User: Which surface of the target does this minibinder cover? The target is peptide deformylase from Actinomycetota.

Target sequence: MAVKKIRKIGDPVLREKCREVETIDKNVFALVEDMIDTVSDGGISGIGLAAPQIGVLKRIIIVYLDEKFETFINPEIKILDNEMLEDEEGCLSVYSIKTSVKRPRKIKLSAKNLKGDEVELEAEEMLARIFMHEIDHLNGMLFIDHLNPKARKDFLSKLNREINL

Starting binder: MFEELLSMSEEDQVKAAKEIIKKALKNNPDADLKKYIFIQVYDANAADEEDPEEKKEMDSLAEKLYNKGLKEYEEEYEQ

Computed backbone of the complex, before any changes:
């Protein structure tokens, strides 16, 4: 039950591939509680979080669904409709600065929940985007990795100016 | 320290690269250290990897920081 520091772009933990969770134990429950506390802290607002964003290299994400955060362990996706939709994305690890990102329209998510039960769901548009964004973190990817070179350059230049060091 | 790298002297950039290496190895003993340094250099300089001149400059800088940072890391651990 603790608010953790959100790791920011530049931290190598955000570029590592996360390991699968083999046993859902008290450490996993404590980690999920920390993730929820962190994203729910009064000054931090987000609809999803991945474990590496608080420094833990486990394949665990949380996503705000039906007025609460749901936990997805070892999540996998299958693209059901690869029509590319362009919409804005922001990330706590990239200082919540937004840009447009293209992603597939519809996916099927497979994971385990905290009880260890297999769960499957289909997600479209915004929800699909959220799952793909969070699962990217588990593979060491940030949303800027989906930008073409010019868009990436423009975004990173903007980011550098806005964080003012 | 992404932002701090942009404002640092070369000496301080090398120290930052060493710290990145240290963190990466703590997370994963088999980490691709060169890859992480290259990613950091490109991101910190908002560099376009498809622009040949920027690529040449960034690869040169990243290679230097990787080699010197690794050397400093290894010297710290000689004892």
């Amino acid at each position: 039950m603790a608010v953790k520091k959100i790791r920011k772009i530049g931290d190598p933990v955000l570029r590592e591939k996360c390991r699968e969770v083999e046993t859902i134990d008290k450490n996993v429950f404590a980690l999920v509680e920390d993730m929820i506390d962190t994203v729910s802290d009064g000054g931090i607002s987000g609809i999803g979080l991945a474990a590496p964003q608080i420094g833990v290299l486990k394949r665990i994400i949380i996503v705000y669904l039906d007025e609460k955060f749901e936990t997805f362990i070892n999540p996998e996706i299958k693209i059901l409709d690869n029509e590319m939709l362009e919409d804005e994305e922001g990330c706590l690890s990239v200082y919540s600065i937004k840009t447009s990102v293209k992603r597939p329209r519809k996916i099927k998510l497979s994971a385990k929940n905290l009880k260890g039960d297999e769960v499957e769901l289909e997600a479209e548009e915004m929800l699909a985007r959220i799952f793909m964004h969070e699962i990217d973190h588990l593979n060491g990817m940030l949303f800027i990795d989906h930008l073409n070179p010019k868009a990436r350059k423009d975004f990173l230049s903007k980011l550098n100016r806005e964080i003012n060091l | 320290m992404f932002e701090e790298l942009l404002s640092m002297s070369e000496e301080d950039q090398v120290k930052a690269a060493k710290e990145i290496i240290k963190k990466a190895l703590k997370n994963n003993p088999d980490a691709d250290l060169k890859k992480y340094i290259f990613i950091q250099v490109y991101d910190a300089n908002a560099a376009d990897e498809e622009d040949p001149e920027e690529k040449k400059e960034m690869d040169s800088l990243a290679e230097k920081l990787y080699n010197k940072g690794l050397k400093e890391y290894e010297e710290e651990y000689e004892q």

Expert: It spans two patches: a loop and short helix from target I9 to E16, and a helix from target P149 to N164. Every structure and outcome here is a computed prediction, with no lab measurement behind it.

User: The first step makes L25K and Q40S in the binder. L25, in helix 1, has no stable contact, and Q40, in helix 2, grazes target G10. Is this variant predicted to bind worse?

Expert: Yes, worse, with no reliable placement on the target. Lysine may disturb the binder's own packing, or serine may be too short to reach G10. The starting design remains the current lead.

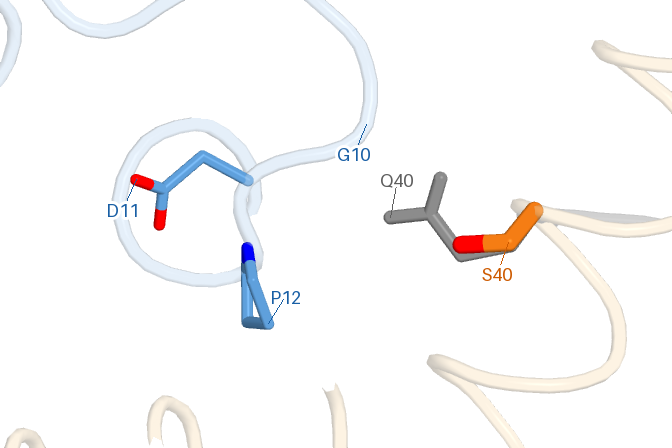
Q40S near target G10, D11 and P12, with the old side chain gray, the new one orange and target residues blue. These views use one predicted model apiece and draw its polar contacts as dashes; the text goes by what most predictions agree on, which may be fewer bonds.

User: L6G and A31M are both in loops. Binder L6 rests against target N160, and A31 brushes target E16. Would swapping to this variant improve predicted binding?

Expert: No, it is a setback, and its position is uncertain. Glycine removes the side chain that meets N160 and methionine adds bulk near E16, so either could be responsible.

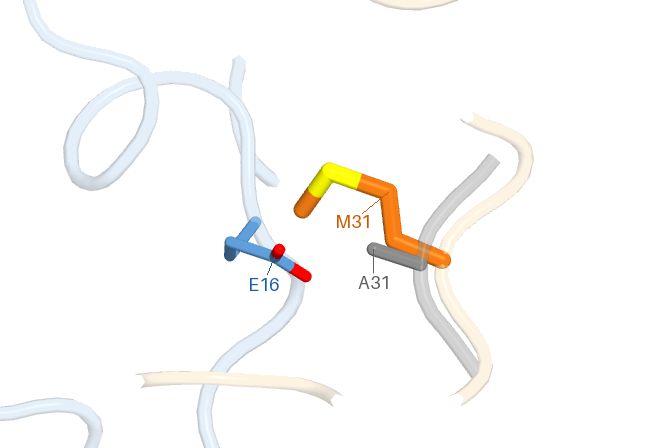
A31M beside target E16.

User: Binder Y36, in helix 2, lies against target P12, R15 and E16 and hydrogen bonds to E16. E78, in the tail, has no lasting contact. If the current lead acquires Y36H and E78G, which way does predicted binding move?

Expert: Upward, by a lot, and this becomes the current lead. H36 keeps tyrosine's partners and the hydrogen bond, G78 stays off the target, and binder A24 eases away from target P12. The smaller ring may fit more comfortably, but the contacts don't explain the gain, and neither substitution can take sole credit.

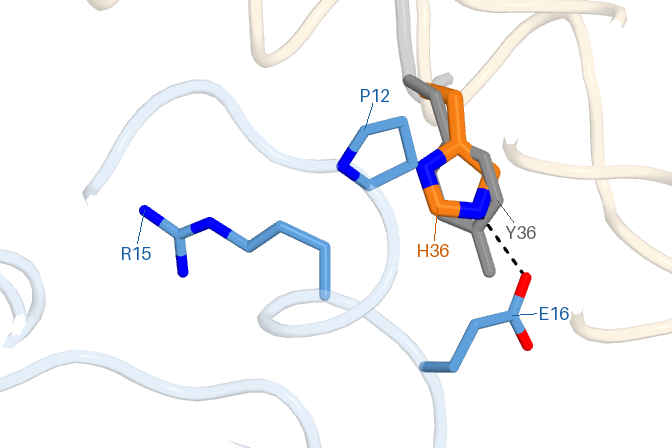
Y36H with target P12, R15 and E16.

User: Binder A47, in a loop, makes a backbone hydrogen bond to target R152, and E54, in helix 3, forms a salt bridge with target K153. If we make A47S and E54R, do we lose predicted affinity?

Expert: Yes, it falls sharply, and no dependable complex emerges. Arginine puts a positive charge where an acid paired with K153, so repulsion is plausible, though serine may contribute.

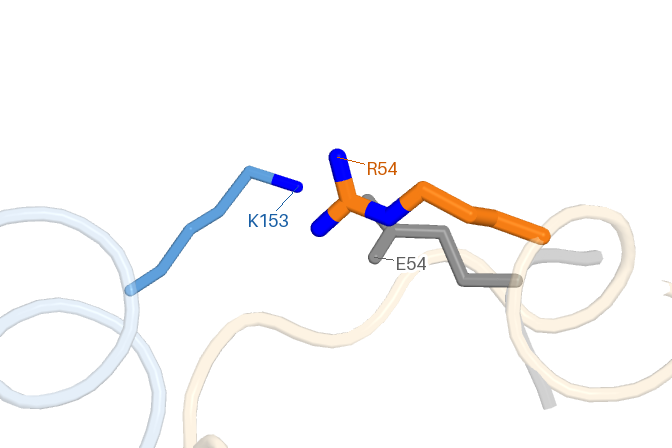
E54R beside target K153.

User: What about I39A with D48N? Binder I39, in helix 2, leans on target R15, while loop residue D48 skims target P149. Is binding expected to be worse?

Expert: Yes, worse. N48 settles against P149 and binder A24 returns to target P12, but A39 loses hold of R15, and binder D43 loses its salt bridge to target R152. Isoleucine probably supports the long arginine side chain in a way a methyl group cannot.

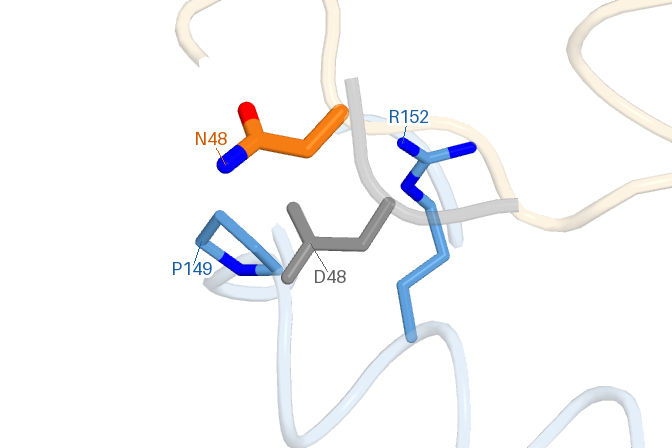
D48N near target P149 and R152.

User: Would E4F with H36A improve on the current lead in the predictions? Binder E4, in the opening loop, just reaches target N164, and H36 contacts target P12, R15 and E16.

Expert: No, it is a setback. Neither new residue holds a contact, and binder Q40 loses a hydrogen bond that the current lead makes to the backbone of target G10. Binder A24 gains contact with P12 and A46 a backbone hydrogen bond to target K153, apparently too little to replace a ring that offers both packing and a polar partner for E16.

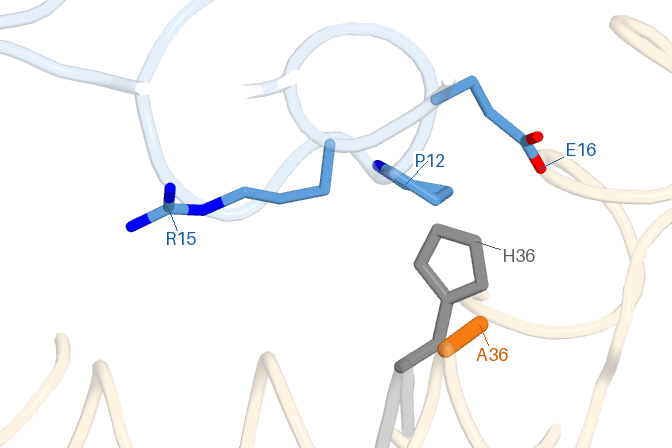
H36A with target P12, R15 and E16.

User: Suppose the current lead acquires H36R and E54G, replacing that same binder ring and the acid paired with target K153. Where does predicted binding go?

Expert: Steeply downward, with no trustworthy binding arrangement. Arginine could pair with target E16, but it also brings positive charge near target R15. Glycine removes the salt bridge and may loosen helix 3.

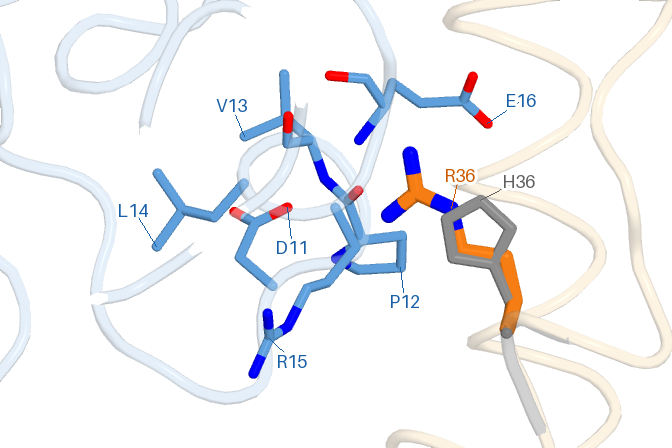
H36R beside target residues D11 through E16.

User: H36Y restores the binder's tyrosine beside target P12, R15 and E16. It comes with A46G, where a loop alanine touches target K153 and L156. Do we lose predicted affinity?

Expert: Yes, a great deal, and the binder has no clear placement. That fits a preference for histidine, but tyrosine does dock in the starting design, so the combination with a more flexible loop may matter.

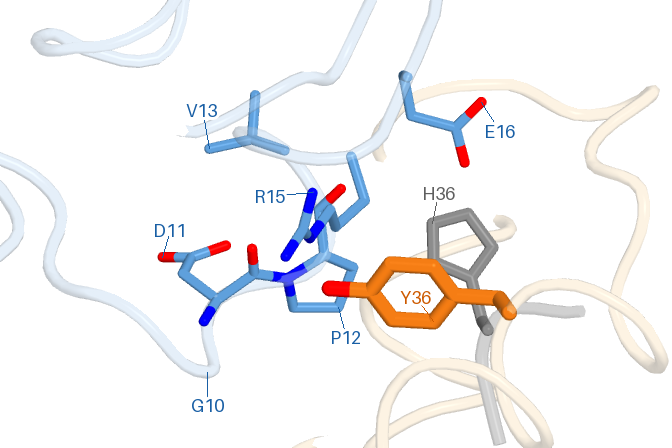
H36Y near target P12, R15 and E16.

User: Next are A31H and I39W. Binder A31 lightly touches target E16, and I39 sits against target R15. Is this variant predicted to bind worse?

Expert: Yes, much worse, with its docking unresolved. Tryptophan may crowd the space beside R15. Alongside the alanine variant, this suggests that position 39 suits a medium-sized side chain, though histidine at 31 could also interfere.

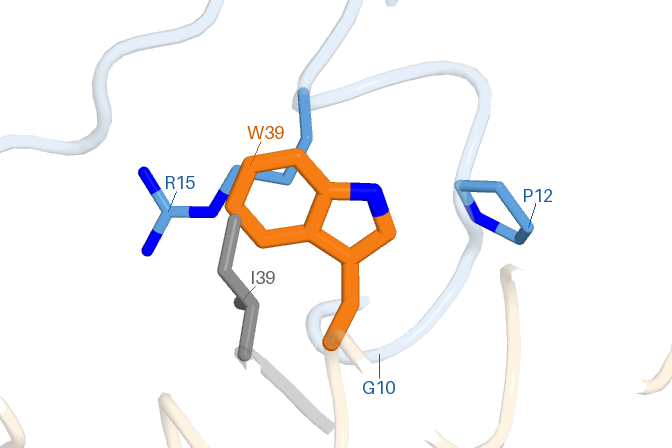
I39W near target G10, P12 and R15.

User: Binder E3, in the opening loop, now skirts target N160 and N164, and D48 grazes target P149. Would E3L with D48Q improve predicted binding?

Expert: No, it is a large setback, without a credible bound position. Both substitutions remove negative charge near a lysine-rich target helix, but such faint contacts don't explain so big a drop.

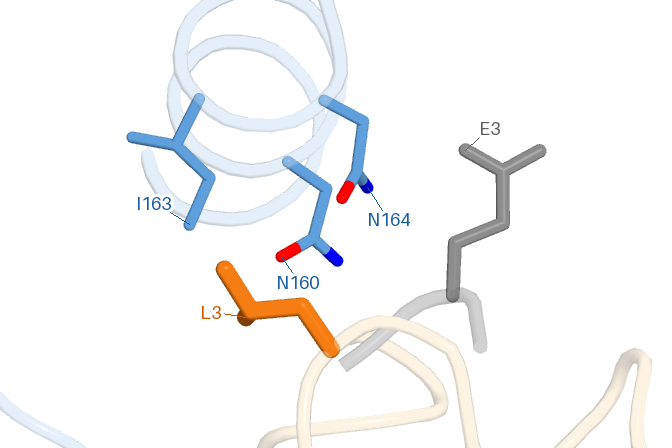
E3L near target N160, I163 and N164.

User: In binder helix 1, A24 sits at the edge of target P12 and E16, and N27 rests on target V13. With A24F and N27Q, which way does predicted binding move?

Expert: Far downward, and the complex is poorly defined. Both side chains grow where the helix runs close to the target, so crowding is a reasonable guess.

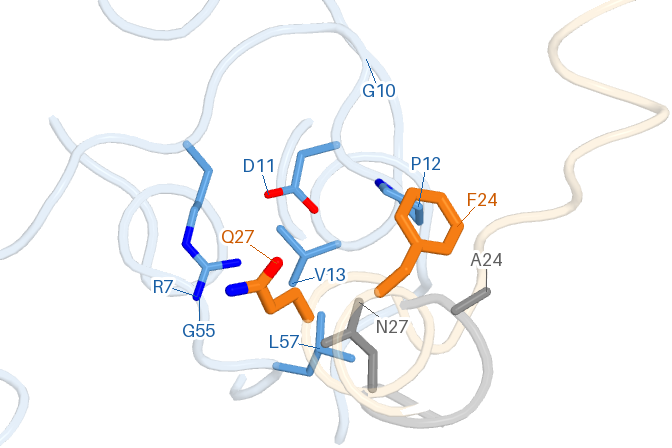
N27Q and A24F near target D11, P12 and V13.

User: Take A24D with Q40H. Binder A24 is that alanine by target P12 and E16, while Q40 lies against target G10 and hydrogen bonds to its backbone. Do we lose predicted affinity?

Expert: Yes, it drops heavily, with no settled placement. Aspartate may be repelled by E16, and a rigid histidine may miss the backbone bond that flexible glutamine makes.

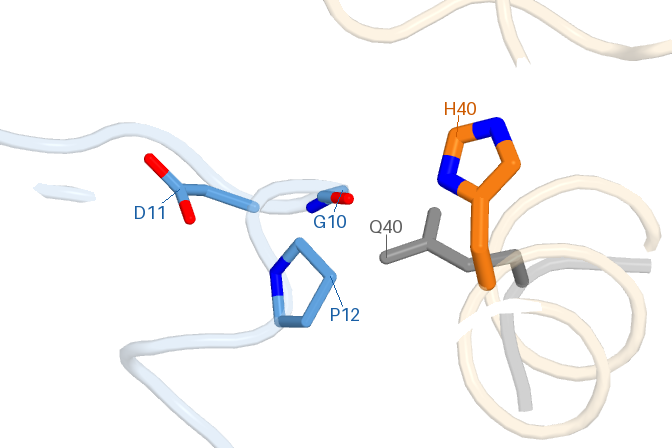
Q40H beside target G10, D11 and P12.

User: Is E3Q with A24V expected to bind worse? Binder E3 only brushes target N160 and N164, and A24 does likewise with target P12 and E16.

Expert: Yes, worse. V24 makes firmer contact with P12, while Q3 makes only glancing contacts with target I9, Y95, N160, I163 and N164. The contacts don't account for the loss, though valine's branching may sit less well in a helix.

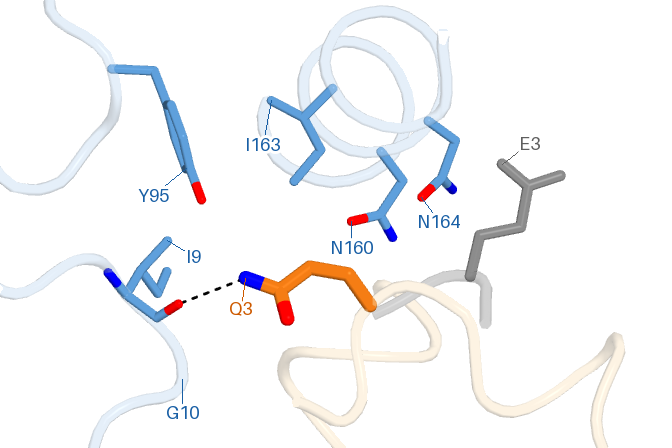
E3Q near target I9, Y95, N160, I163 and N164.

User: Binder F2, in the opening loop, covers target L156 and N160, and A46 meets target K153 and L156. Would F2T with A46L improve predicted binding?

Expert: No, it is a major setback, and where it sits is unclear. Threonine gives up a broad nonpolar surface against L156, while leucine may be too large for the gap alanine occupies.

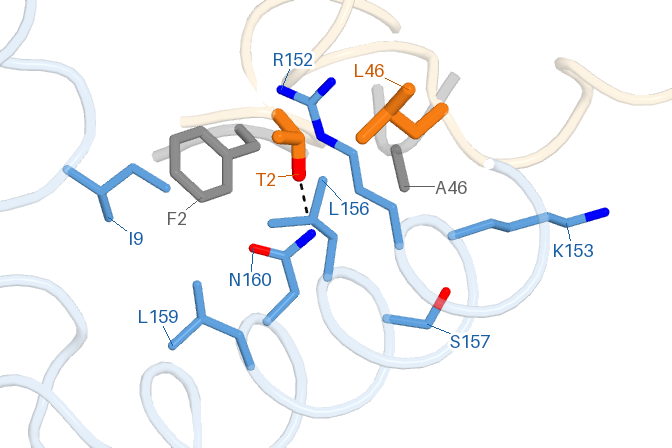
A46L and F2T near target K153, L156 and N160.

User: Now the current lead acquires N27E and A46G. Binder N27 touches target V13, and A46 touches target K153 and L156. Which direction does predicted binding take?

Expert: Strongly downward, with no convincing complex. Glutamate brings negative charge near target D11 and E16. Like glutamine, it is also longer than asparagine, which could be a shared problem, but glycine's part cannot be separated here.

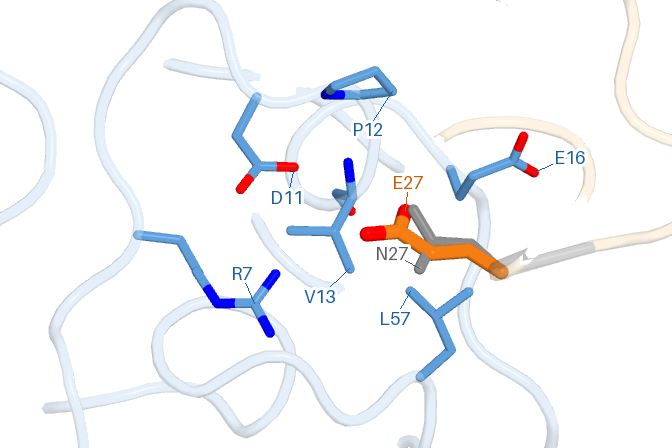
N27E near target D11, V13 and E16.

User: What if we combine E3H with A46G? Binder E3 grazes target N160 and N164, and A46 still lies against target K153 and L156. Do we lose predicted affinity?

Expert: No, we gain it, and this becomes the current lead. H3 rests on target I163, and binder D43 picks up target I9. G46 keeps only slight contact with K153 and L156, and binder A47 loses its backbone hydrogen bond to target R152. The ring may give I163 a better surface, though neither substitution is isolated. Glycine at 46 is evidently tolerated here, so its earlier losses probably involve the accompanying substitutions.

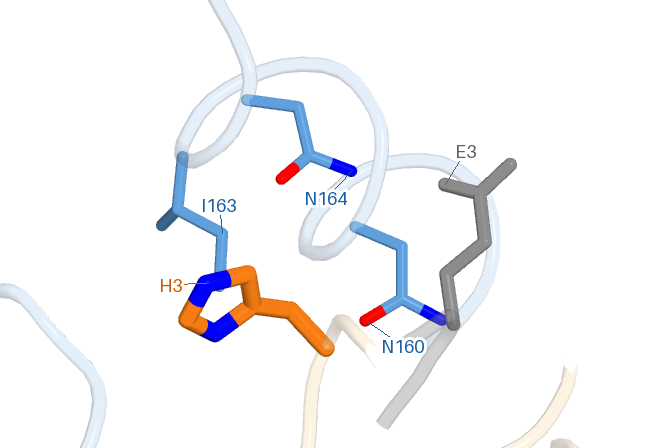
E3H with target N160, I163 and N164.

User: Consider A24V with N28Q. Binder A24 just touches target P12, and loop residue N28 lies against target E16 and hydrogen bonds to it. Is predicted binding worse?

Expert: Yes, much worse. V24 again presses on P12, and binder D48 gains target P149, but Q28 only grazes E16. Binder N27 leaves target V13, and H36 loses both P12 and its hydrogen bond to E16. The longer amide, perhaps together with valine's bulk, seems to put this whole patch out of alignment.

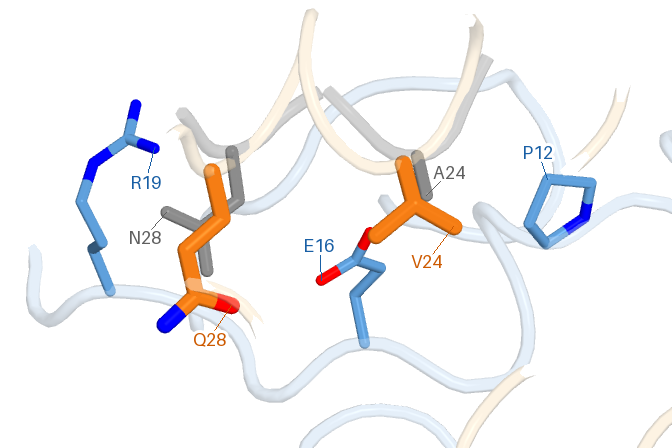
N28Q and A24V near target P12, E16 and R19.

User: Binder A44, in helix 2, makes a backbone hydrogen bond to target N160, and E74, in helix 3, has no regular contact. Would A44F with E74K improve predicted binding?

Expert: No, it is a setback. F44 lies against target G10 and no longer bonds to N160, while K74 stays off the target. The bulky ring may displace the backbone, though the charge reversal could also matter.

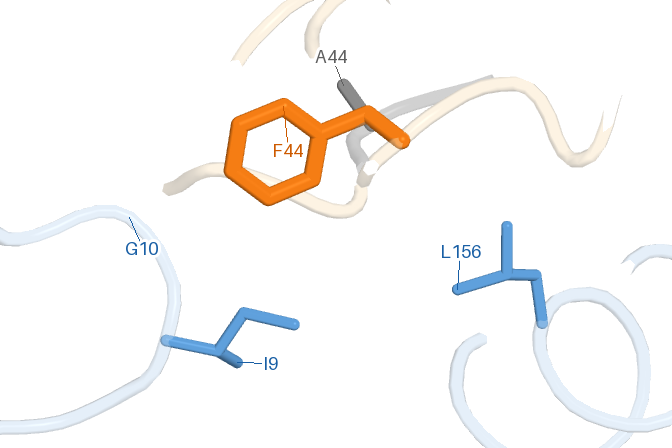
A44F near target I9, G10 and L156.

User: Which design is best overall?

Expert: The current lead, carrying E3H, Y36H, A46G and E78G. It is predicted to bind far better than the start, with a confidently modelled interface.

Final binder: MFHELLSMSEEDQVKAAKEIIKKALKNNPDADLKKHIFIQVYDANGADEEDPEEKKEMDSLAEKLYNKGLKEYEEEYGQ

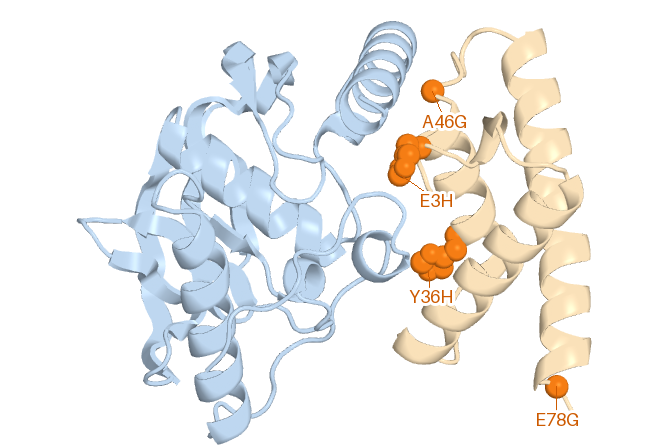
The final complex, with the target pale blue, the binder pale orange and side chains that differ from the start as orange spheres.

User: So what does this target want from a binder?

Expert: At the first patch, the predictions favor compact hydrogen-bonding side chains, binder H36 and N28, around target E16. Binder I20, K23 and H36 cover target P12, while N27 rests on V13 and makes a backbone hydrogen bond to R19. Medium-sized, nonpolar I39 supports target R15, and glutamine at 40 reaches G10.

Toward the other patch, they favor acids facing the target's positive charges: binder D43 with R15 and R152, despite nearby target D145, and binder E54 with K153. Binder E50 meets target P149, H3 offers a ring to I163, and small A44 bonds to N160 through its backbone.

They disfavor extra bulk at binder positions 24, 31, 39, 44 and 46, longer side chains at 27 and 28, and losing the ring at 36 or the acid at 54. Because the substitutions come in pairs, each single-position preference remains an inference.